The target was large ribosomal subunit protein uL18 from an unclassified bacterium, possibly just one domain of it.

Target sequence: MAYKKRSNSSTAQRQLRHKRRRNSGTAERPRLTVFFSNKHVFAQVIDDLKGATLCACGTLSKDLKELAQGKAQSEAAAIVGKAIGERAKAAGVEKVYFDRSGYKYGKRLKALADAARKSGLDF

Starting binder: SKKKKEEEKRDLEEMMKRFKEYLKKRAAAAPEDDSPGSSSPSSPSTTAALAEAWATFQKFAQEALEEIEKEES

Backbone model:
């Protein structure tokens, strides 16, 4: 009964996505992408118009690897989210498009996104 | 120890495989097998961005693998 397959916002959003803003990060609003493994978290901020990565970090790097050592994935995701937000701000980025990279929005993604927002990223 | 080292190497390899699969799907842009005449990927700079994203990740993953090997020497 609470079946919401025919929401009006999804039809308009699909047409908008086909039209212009699909897959696009820009210098003013780059794309924040994330990737996970069983033990690691990695994030990048990408300017799709230039074809360049503006900043990247993850538990693969020495500085974050030590902070995330022995921590649960959600906690490691928060550490990476804070770091990528700080690095993006240092690079002059304030607004991003969040790209979940095919992952479901769960505790890991939420923790990363919340930490990035606390660091000052708008999305 | 050696067992934990091997598990981390396998985890990194799996992460690289998934990253590569994601990049392949995004480079194809939309699944538009039945849309003749459509150019999706939307632009060459988007394709370049995907290649740079792979190279950046690969650099970080390779450095992590080398660090694991150093700890064993």
């Amino acid at each position: 009964m609470a079946y919401k397959k025919r929401s009006n916002s999804s039809t308009a959003q699909r047409q908008l996505r086909h039209k212009r803003r699909r897959n696009s990060g820009t210098a003013e609003r780059p794309r924040l992408t994330v990737f996970f493994s069983n033990k690691h978290v990695f994030a990048q901020v990408i300017d799709d118009l230039k074809g360049a990565t503006l900043c990247a970090c993850g538990t693969l790097s020495k500085d974050l690897k030590e902070l995330a050592q022995g921590k649960a994935q959600s906690e490691a995701a928060a550490i990476v989210g804070k770091a990528i937000g700080e690095r993006a701000k240092a690079a002059g980025v304030e607004k991003v498009y969040f790209d979940r990279s095919g992952y479901k929005y769960g505790k890991r993604l939420k923790a990363l996104a919340d930490a990035a927002r606390k660091s000052g990223l708008d999305f | 120890s050696k067992k934990k080292k091997e598990e981390e190497k396998r985890d990194l390899e799996e992460m690289m495989k998934r990253f590569k699969e994601y990049l392949k799907k995004r480079a194809a842009a939309a699944p538009e097998d039945d849309s003749p005449g459509s150019s999706s990927p939307s632009s060459p700079s988007t394709t370049a961005a995907l290649a740079e994203a792979w190279a950046t990740f690969q650099k970080f993953a390779q450095e992590a693998l080398e660090e694991i090997e150093k700890e064993e020497s």

All structures and effects here were computed, not measured, with each effect judged by comparing predicted interfaces.

## Step 1: Positions 22 and 64

Tyr22→Phe with Ala64→Glu was predicted to diminish binding, and no reliable pose emerged. Binder Tyr22 had hydrogen-bonded to target Arg31 and Asp99, which phenylalanine's ring cannot do, and Ala64 had rested against the target's hydrophobic Leu60, an awkward neighbor for a charge. Either edit could have been responsible.

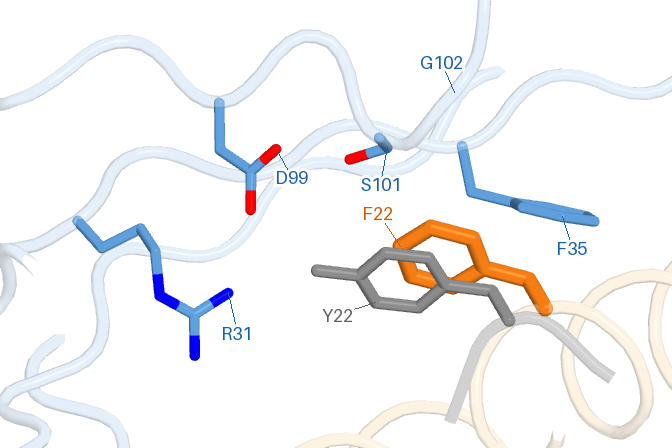
Tyr22→Phe near target Arg31, Phe35 and Asp99, with the old side chain gray, the new one orange and target residues blue. Each close-up shows one of several predicted models, with close polar atoms joined by dashes; only those that persist from model to model count as bonds in the text.

## Step 2: Positions 26, 42, 49 and 57

Arg26→Asn, Ser42→Thr, Ala49→Tyr and Phe57→Ala lowered predicted affinity, leaving the pose uncertain. The edits removed Arg26's salt bridge to target Asp99 and the ring that met target Phe42 and Leu60. Tyr49 may also have been too bulky beside target Gly51.

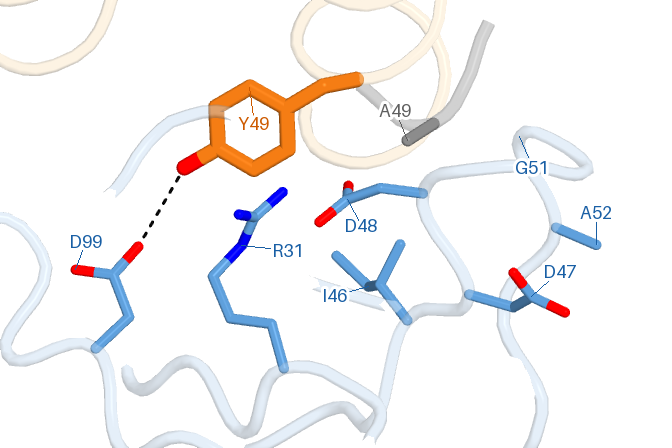
Ala49→Tyr near target Asp48 and Gly51.

## Step 3: Positions 15 and 60

Met15→Tyr plus Phe60→Met was computed to be strongly unfavorable, with no dependable placement. Binder Met15 had nestled among target Phe35, His40 and Phe42, while Phe60 covered target Phe42, Ala56 and Leu60. Both replacements were fairly hydrophobic, so shape may have mattered.

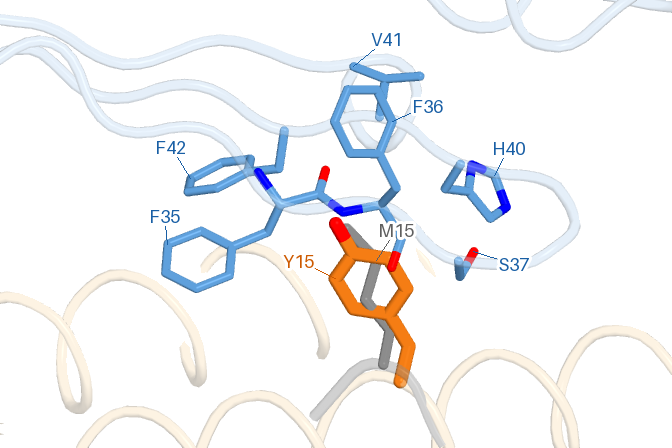
Met15→Tyr overlaid on the earlier pose, near target Phe35, His40 and Phe42.

## Step 4: Positions 7 and 45

Glu7→Tyr and Ser45→Asn left predicted affinity essentially unchanged, so the baseline stayed. Tyr7 gained a hydrogen bond to target Asn38. Asn45 kept serine's bond to the target backbone at Leu49 but lost the one at Asp48, perhaps an even trade overall.

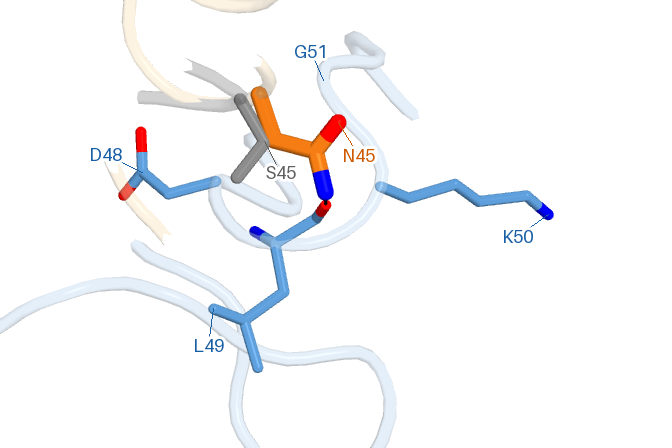
Ser45→Asn near target Asp48, Leu49 and Lys50.

## Step 5: Positions 45 and 64

Ser45→Val with Ala64→Asn was computed to be unfavorable. Asn64 added a hydrogen bond to the backbone of target Leu60, but valine, lacking a polar group, lost serine's bonds to the target's Asp48–Leu49 backbone. That loop may prefer a polar partner.

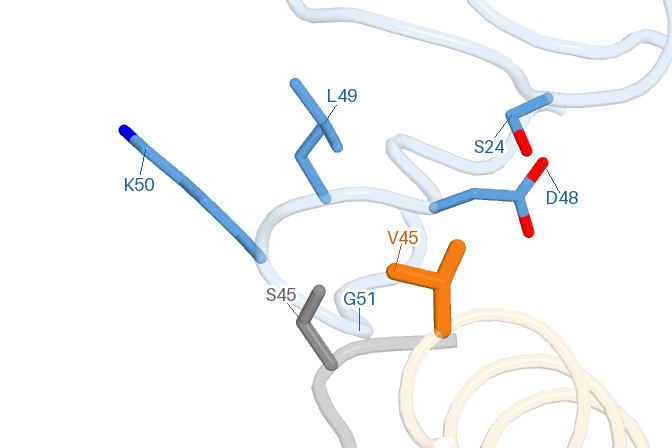
Ser45→Val near target Asp48 and Leu49.

## Step 6: Positions 48 and 56

Ala48→Arg and Thr56→Val were predicted to boost binding and entered the baseline. Arginine lay against target Gly51, which alanine had only grazed. Valine, with a methyl in place of threonine's hydroxyl, kept the contact with target Gln44 and added Thr53. Closer packing at either site could explain the gain.

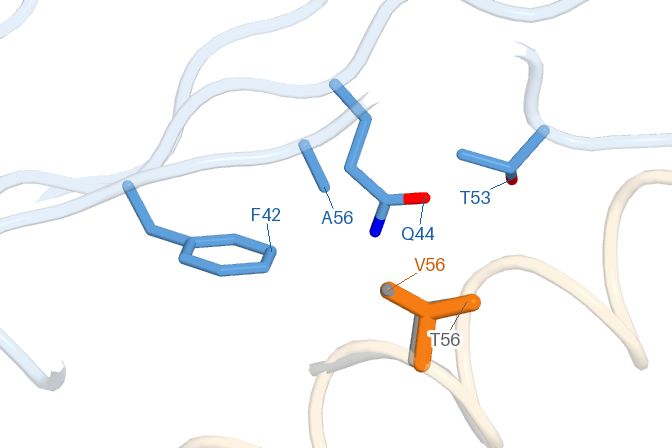
Thr56→Val near target Gln44 and Thr53.

## Step 7: Positions 11, 22, 26 and 61

Predicted affinity was lower with Asp11→Glu, Tyr22→His, Arg26→Phe and Ala61→Asn. The longer Glu11 lost aspartate's hydrogen bonds to the target's Ser37–Lys39 loop. His22 bonded to target Ser101 instead of Asp99, and Phe26 gave up the salt bridge to that same aspartate. These polar losses probably outweighed the new contacts.

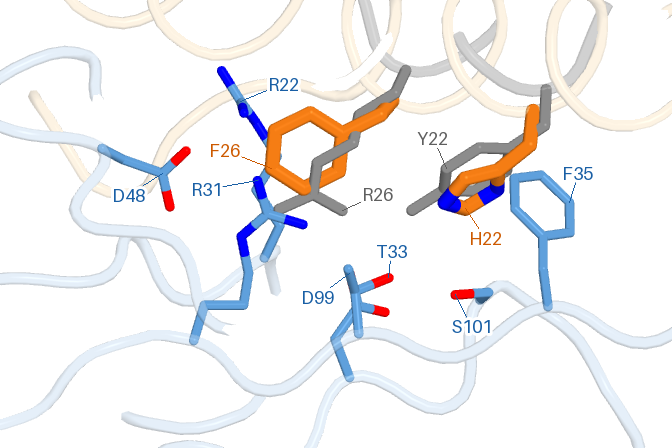
Tyr22→His and Arg26→Phe near target Arg31, Asp99 and Ser101.

## Step 8: Positions 15, 19, 48 and 61

Together, Met15→Val, Phe19→Ile, Arg48→Lys and Ala61→Tyr were predicted to diminish binding. Ile19 and Lys48 kept their predecessors' partners, but the short Val15 reached only target Ser37, losing Phe35, Phe36 and His40. Binder Phe57 and Phe60 also slipped off target Leu60, another possible cost.

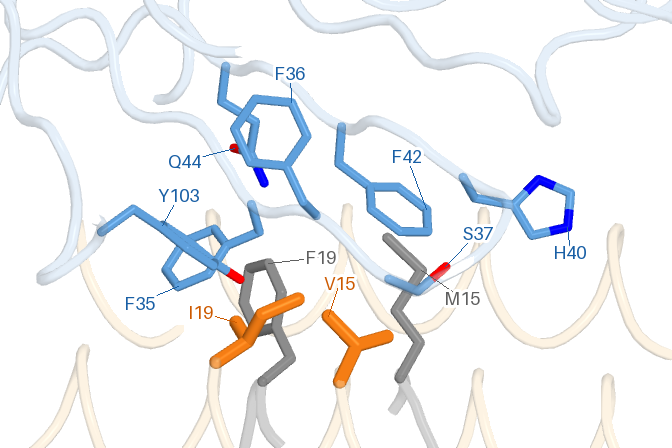
Met15→Val and Phe19→Ile near target Phe35, Ser37 and His40.

## Step 9: Positions 8 and 60

Glu8→Phe plus Phe60→Arg was computed to be unfavorable. Phe8 traded a salt bridge with target Lys65 for contact with His40 and Leu60. Arg60 retained only target Phe42 from the broad patch that phenylalanine had covered, suggesting that a charged chain suited this largely nonpolar surface poorly.

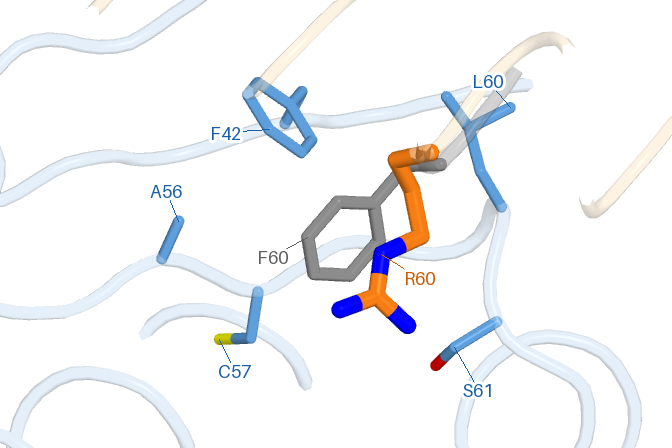
Phe60→Arg near target Phe42, Ala56 and Leu60.

## Step 10: Positions 8, 15, 49 and 53

Glu8→Asp, Met15→Asp, Ala49→Ser and Ala53→Ser were computed to be roughly neutral and were not kept. Asp8 fell short of target Lys65, and Asp15 lost most of methionine's packing. New hydrogen bonds may have compensated: Asp15 to target Ser37, Ser49 to target Asp48, and Ser53 to target Gln44. Met15 was evidently replaceable in this combination.

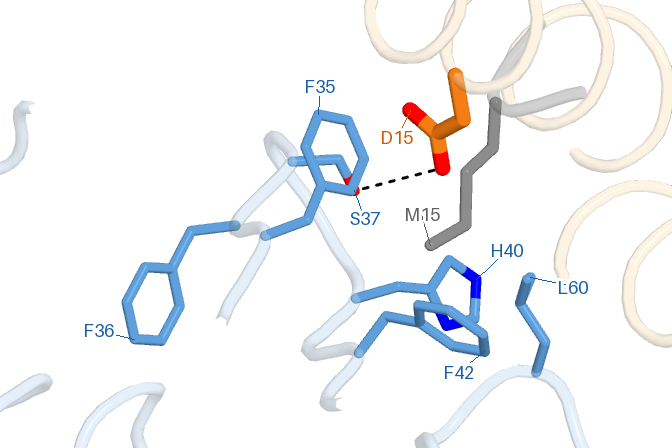
Met15→Asp near target Phe35, Ser37 and His40.

## Step 11: Positions 12, 49, 52 and 68

Predicted affinity was far lower after Leu12→Asp, Ala49→Thr, Glu52→Leu and Ile68→Trp, and the complex could not be modelled with confidence. Leu12 had touched target His40, Ala49 target Gly51, and Glu52 target Ala52 and Thr53. The new charge or the added bulk might have disrupted that fit.

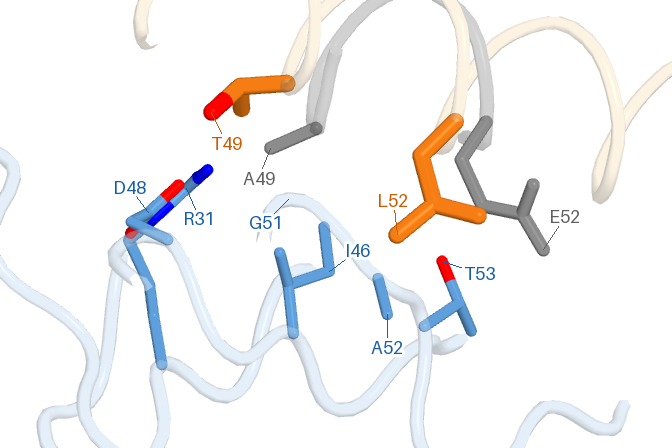
Ala49→Thr and Glu52→Leu overlaid on the earlier pose, near target Gly51, Ala52 and Thr53.

## Step 12: Positions 18, 49, 64 and 67

Arg18→Glu, Ala49→Val, Ala64→Val and Glu67→Gln were predicted to diminish binding. The pose shifted, with Glu18 hydrogen-bonding to target Ser37 and Asn38 while binder Asp11 lost its bonds to that loop. Both valines lost the alanines' snug contacts, and the uncharged Gln67 dropped a salt bridge to target Lys62.

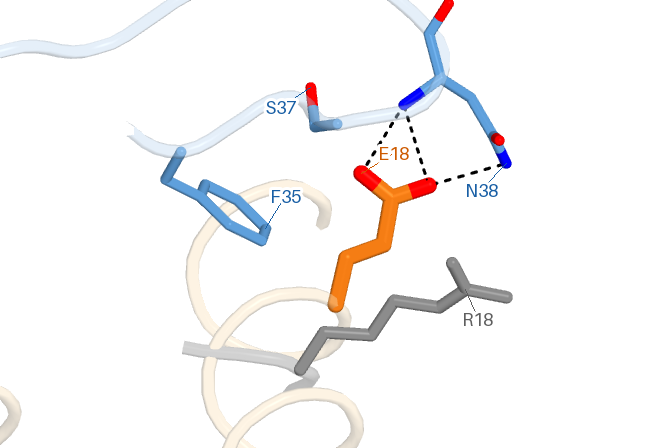
Arg18→Glu near target Phe35, Ser37 and Asn38.

## Step 13: Positions 53 and 57

Ala53→Trp with Phe57→Gln was computed to be highly unfavorable and gave no trustworthy pose. Ala53's backbone had hydrogen-bonded to target Gln44, a close approach that tryptophan probably crowded. Polar glutamine also seemed a poor substitute for the ring against target Phe42 and Leu60.

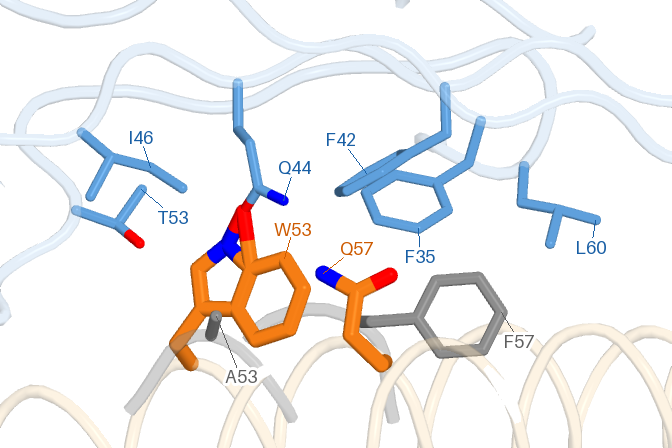
Ala53→Trp and Phe57→Gln near target Phe42, Gln44 and Leu60.

## Step 14: Positions 26 and 53

With Arg26→Asn and Ala53→Asn, predicted affinity fell. Asn53 added a side-chain hydrogen bond to target Gln44 and contact with Ile46, but Asn26 had no lasting partner. Losing arginine's salt bridge to target Asp99 was a plausible cause, although binder Glu8 also lost its bridge to target Lys65.

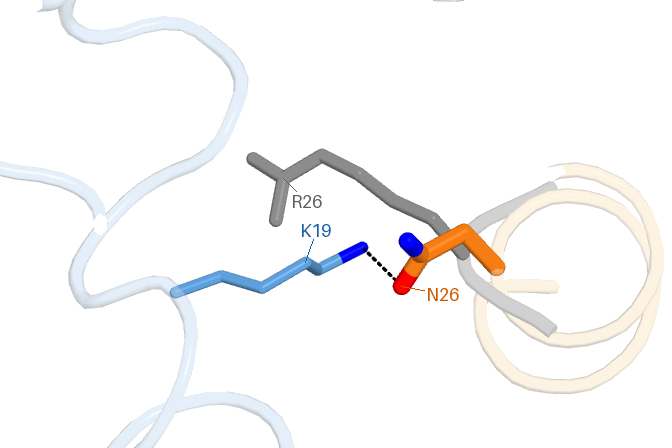
Arg26→Asn near target Lys19, with the old binder overlaid on the new pose.

## Step 15: Positions 12 and 60

Leu12→Lys and Phe60→Asp were predicted to diminish binding sharply, and the binder's placement became uncertain. Charges replaced the leucine against target His40 and the ring over target Phe42 and Leu60. Burying either would probably have been costly.

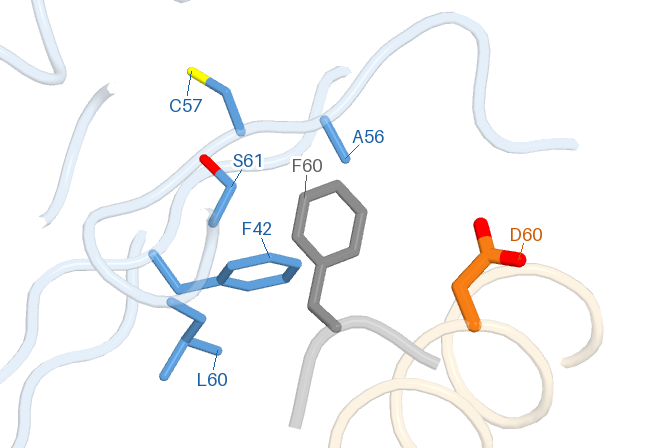
Phe60→Asp overlaid on the earlier pose, near target Phe42, Ala56 and Leu60.

## Step 16: Positions 19 and 31

Phe19→Tyr with Pro31→Gly was computed to be favorable and became the baseline. Tyrosine kept the ring contact with target Phe35 and added a hydrogen bond to Gln44, while binder Arg18 gained one to the backbone of target Phe36. Gly31 made no persistent contact, so the hydroxyl was the likelier contributor, though it was not tested alone.

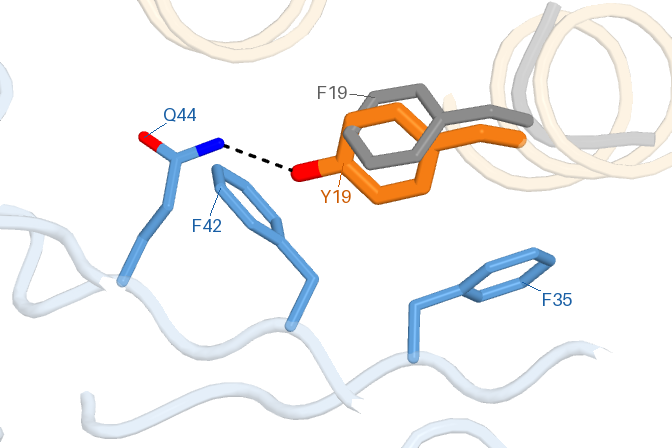
Phe19→Tyr near target Phe35, Phe42 and Gln44.

## Step 17: Positions 48 and 53

Arg48→Ala plus Ala53→Gly gave much lower predicted affinity. In this baseline, Arg48 had hydrogen-bonded to the backbone of target Lys50 and lain against Gly51, which alanine hardly reached. Gly53 kept the backbone bond to target Gln44, but its flexibility may have destabilized the binder's second helix.

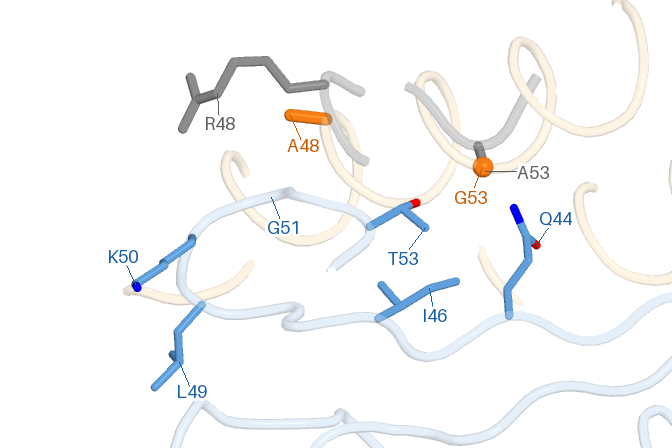
Ala53→Gly and Arg48→Ala near target Gln44, Lys50 and Gly51.

## Step 18: Positions 24, 29, 38 and 52

Lys24→Arg, Ala29→Arg, Ser38→Tyr and Glu52→Asp were predicted to boost binding and were kept. The shorter Asp52 stayed against target Ala52 and hydrogen-bonded to the backbone of Thr53, where glutamate had only made packing contact. The other edited residues had no consistent target partners, and some contacts elsewhere disappeared, so the contacts explained the gain only partly.

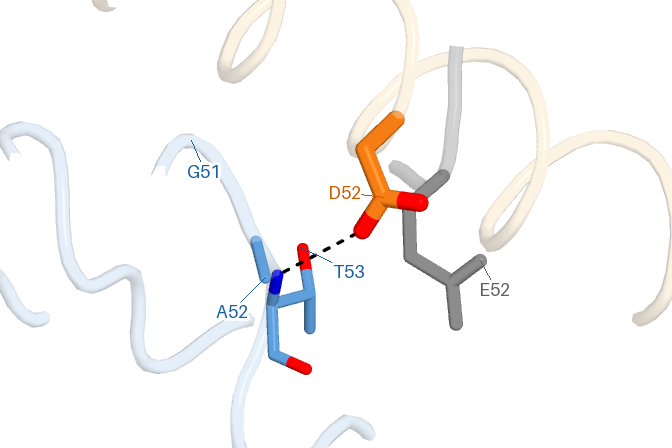
Glu52→Asp near target Gly51, Ala52 and Thr53.

## What the predictions favored

The best design combined the edits from steps 6, 16 and 18. It had a confidently modelled interface and far higher predicted affinity than the starting binder.

Final binder: SKKKKEEEKRDLEEMMKRYKEYLRKRAARAGEDDSPGYSSPSSPSTTRALADAWAVFQKFAQEALEEIEKEES

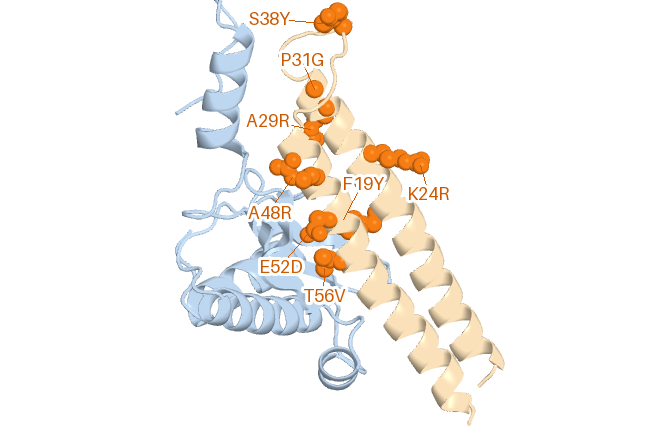
The final complex, with the target pale blue, the binder pale orange and side chains that differ from the start as orange spheres.

Because edits always came in groups, preferences at single positions remained inferences. The predictions favored an aromatic core: binder Phe57 and Phe60 over target Phe42 and Leu60, and Tyr19 and Tyr22 against target Phe35, with Tyr19's hydroxyl reaching Gln44. Met15 packed broadly nearby, although aspartate was tolerated there in one combination.

Around that core, they favored polar side chains of the right reach: binder Asp11 for the target's Ser37–Asn38 loop, Arg26 for target Asp99, Glu8 for target Lys65, and Ser45, Arg48 and Asp52 for the exposed target backbone from Asp48 to Thr53. Close approaches suited small binder residues, with alanine or serine at 49 and 53, valine at 56 and alanine at 64.

The changes to avoid, by these predictions, were charges at binder positions 12 and 60, loss of the ring at 57 or 60, loss of arginine at 26 or 48, bulk at 49 or 53, and glycine at 53.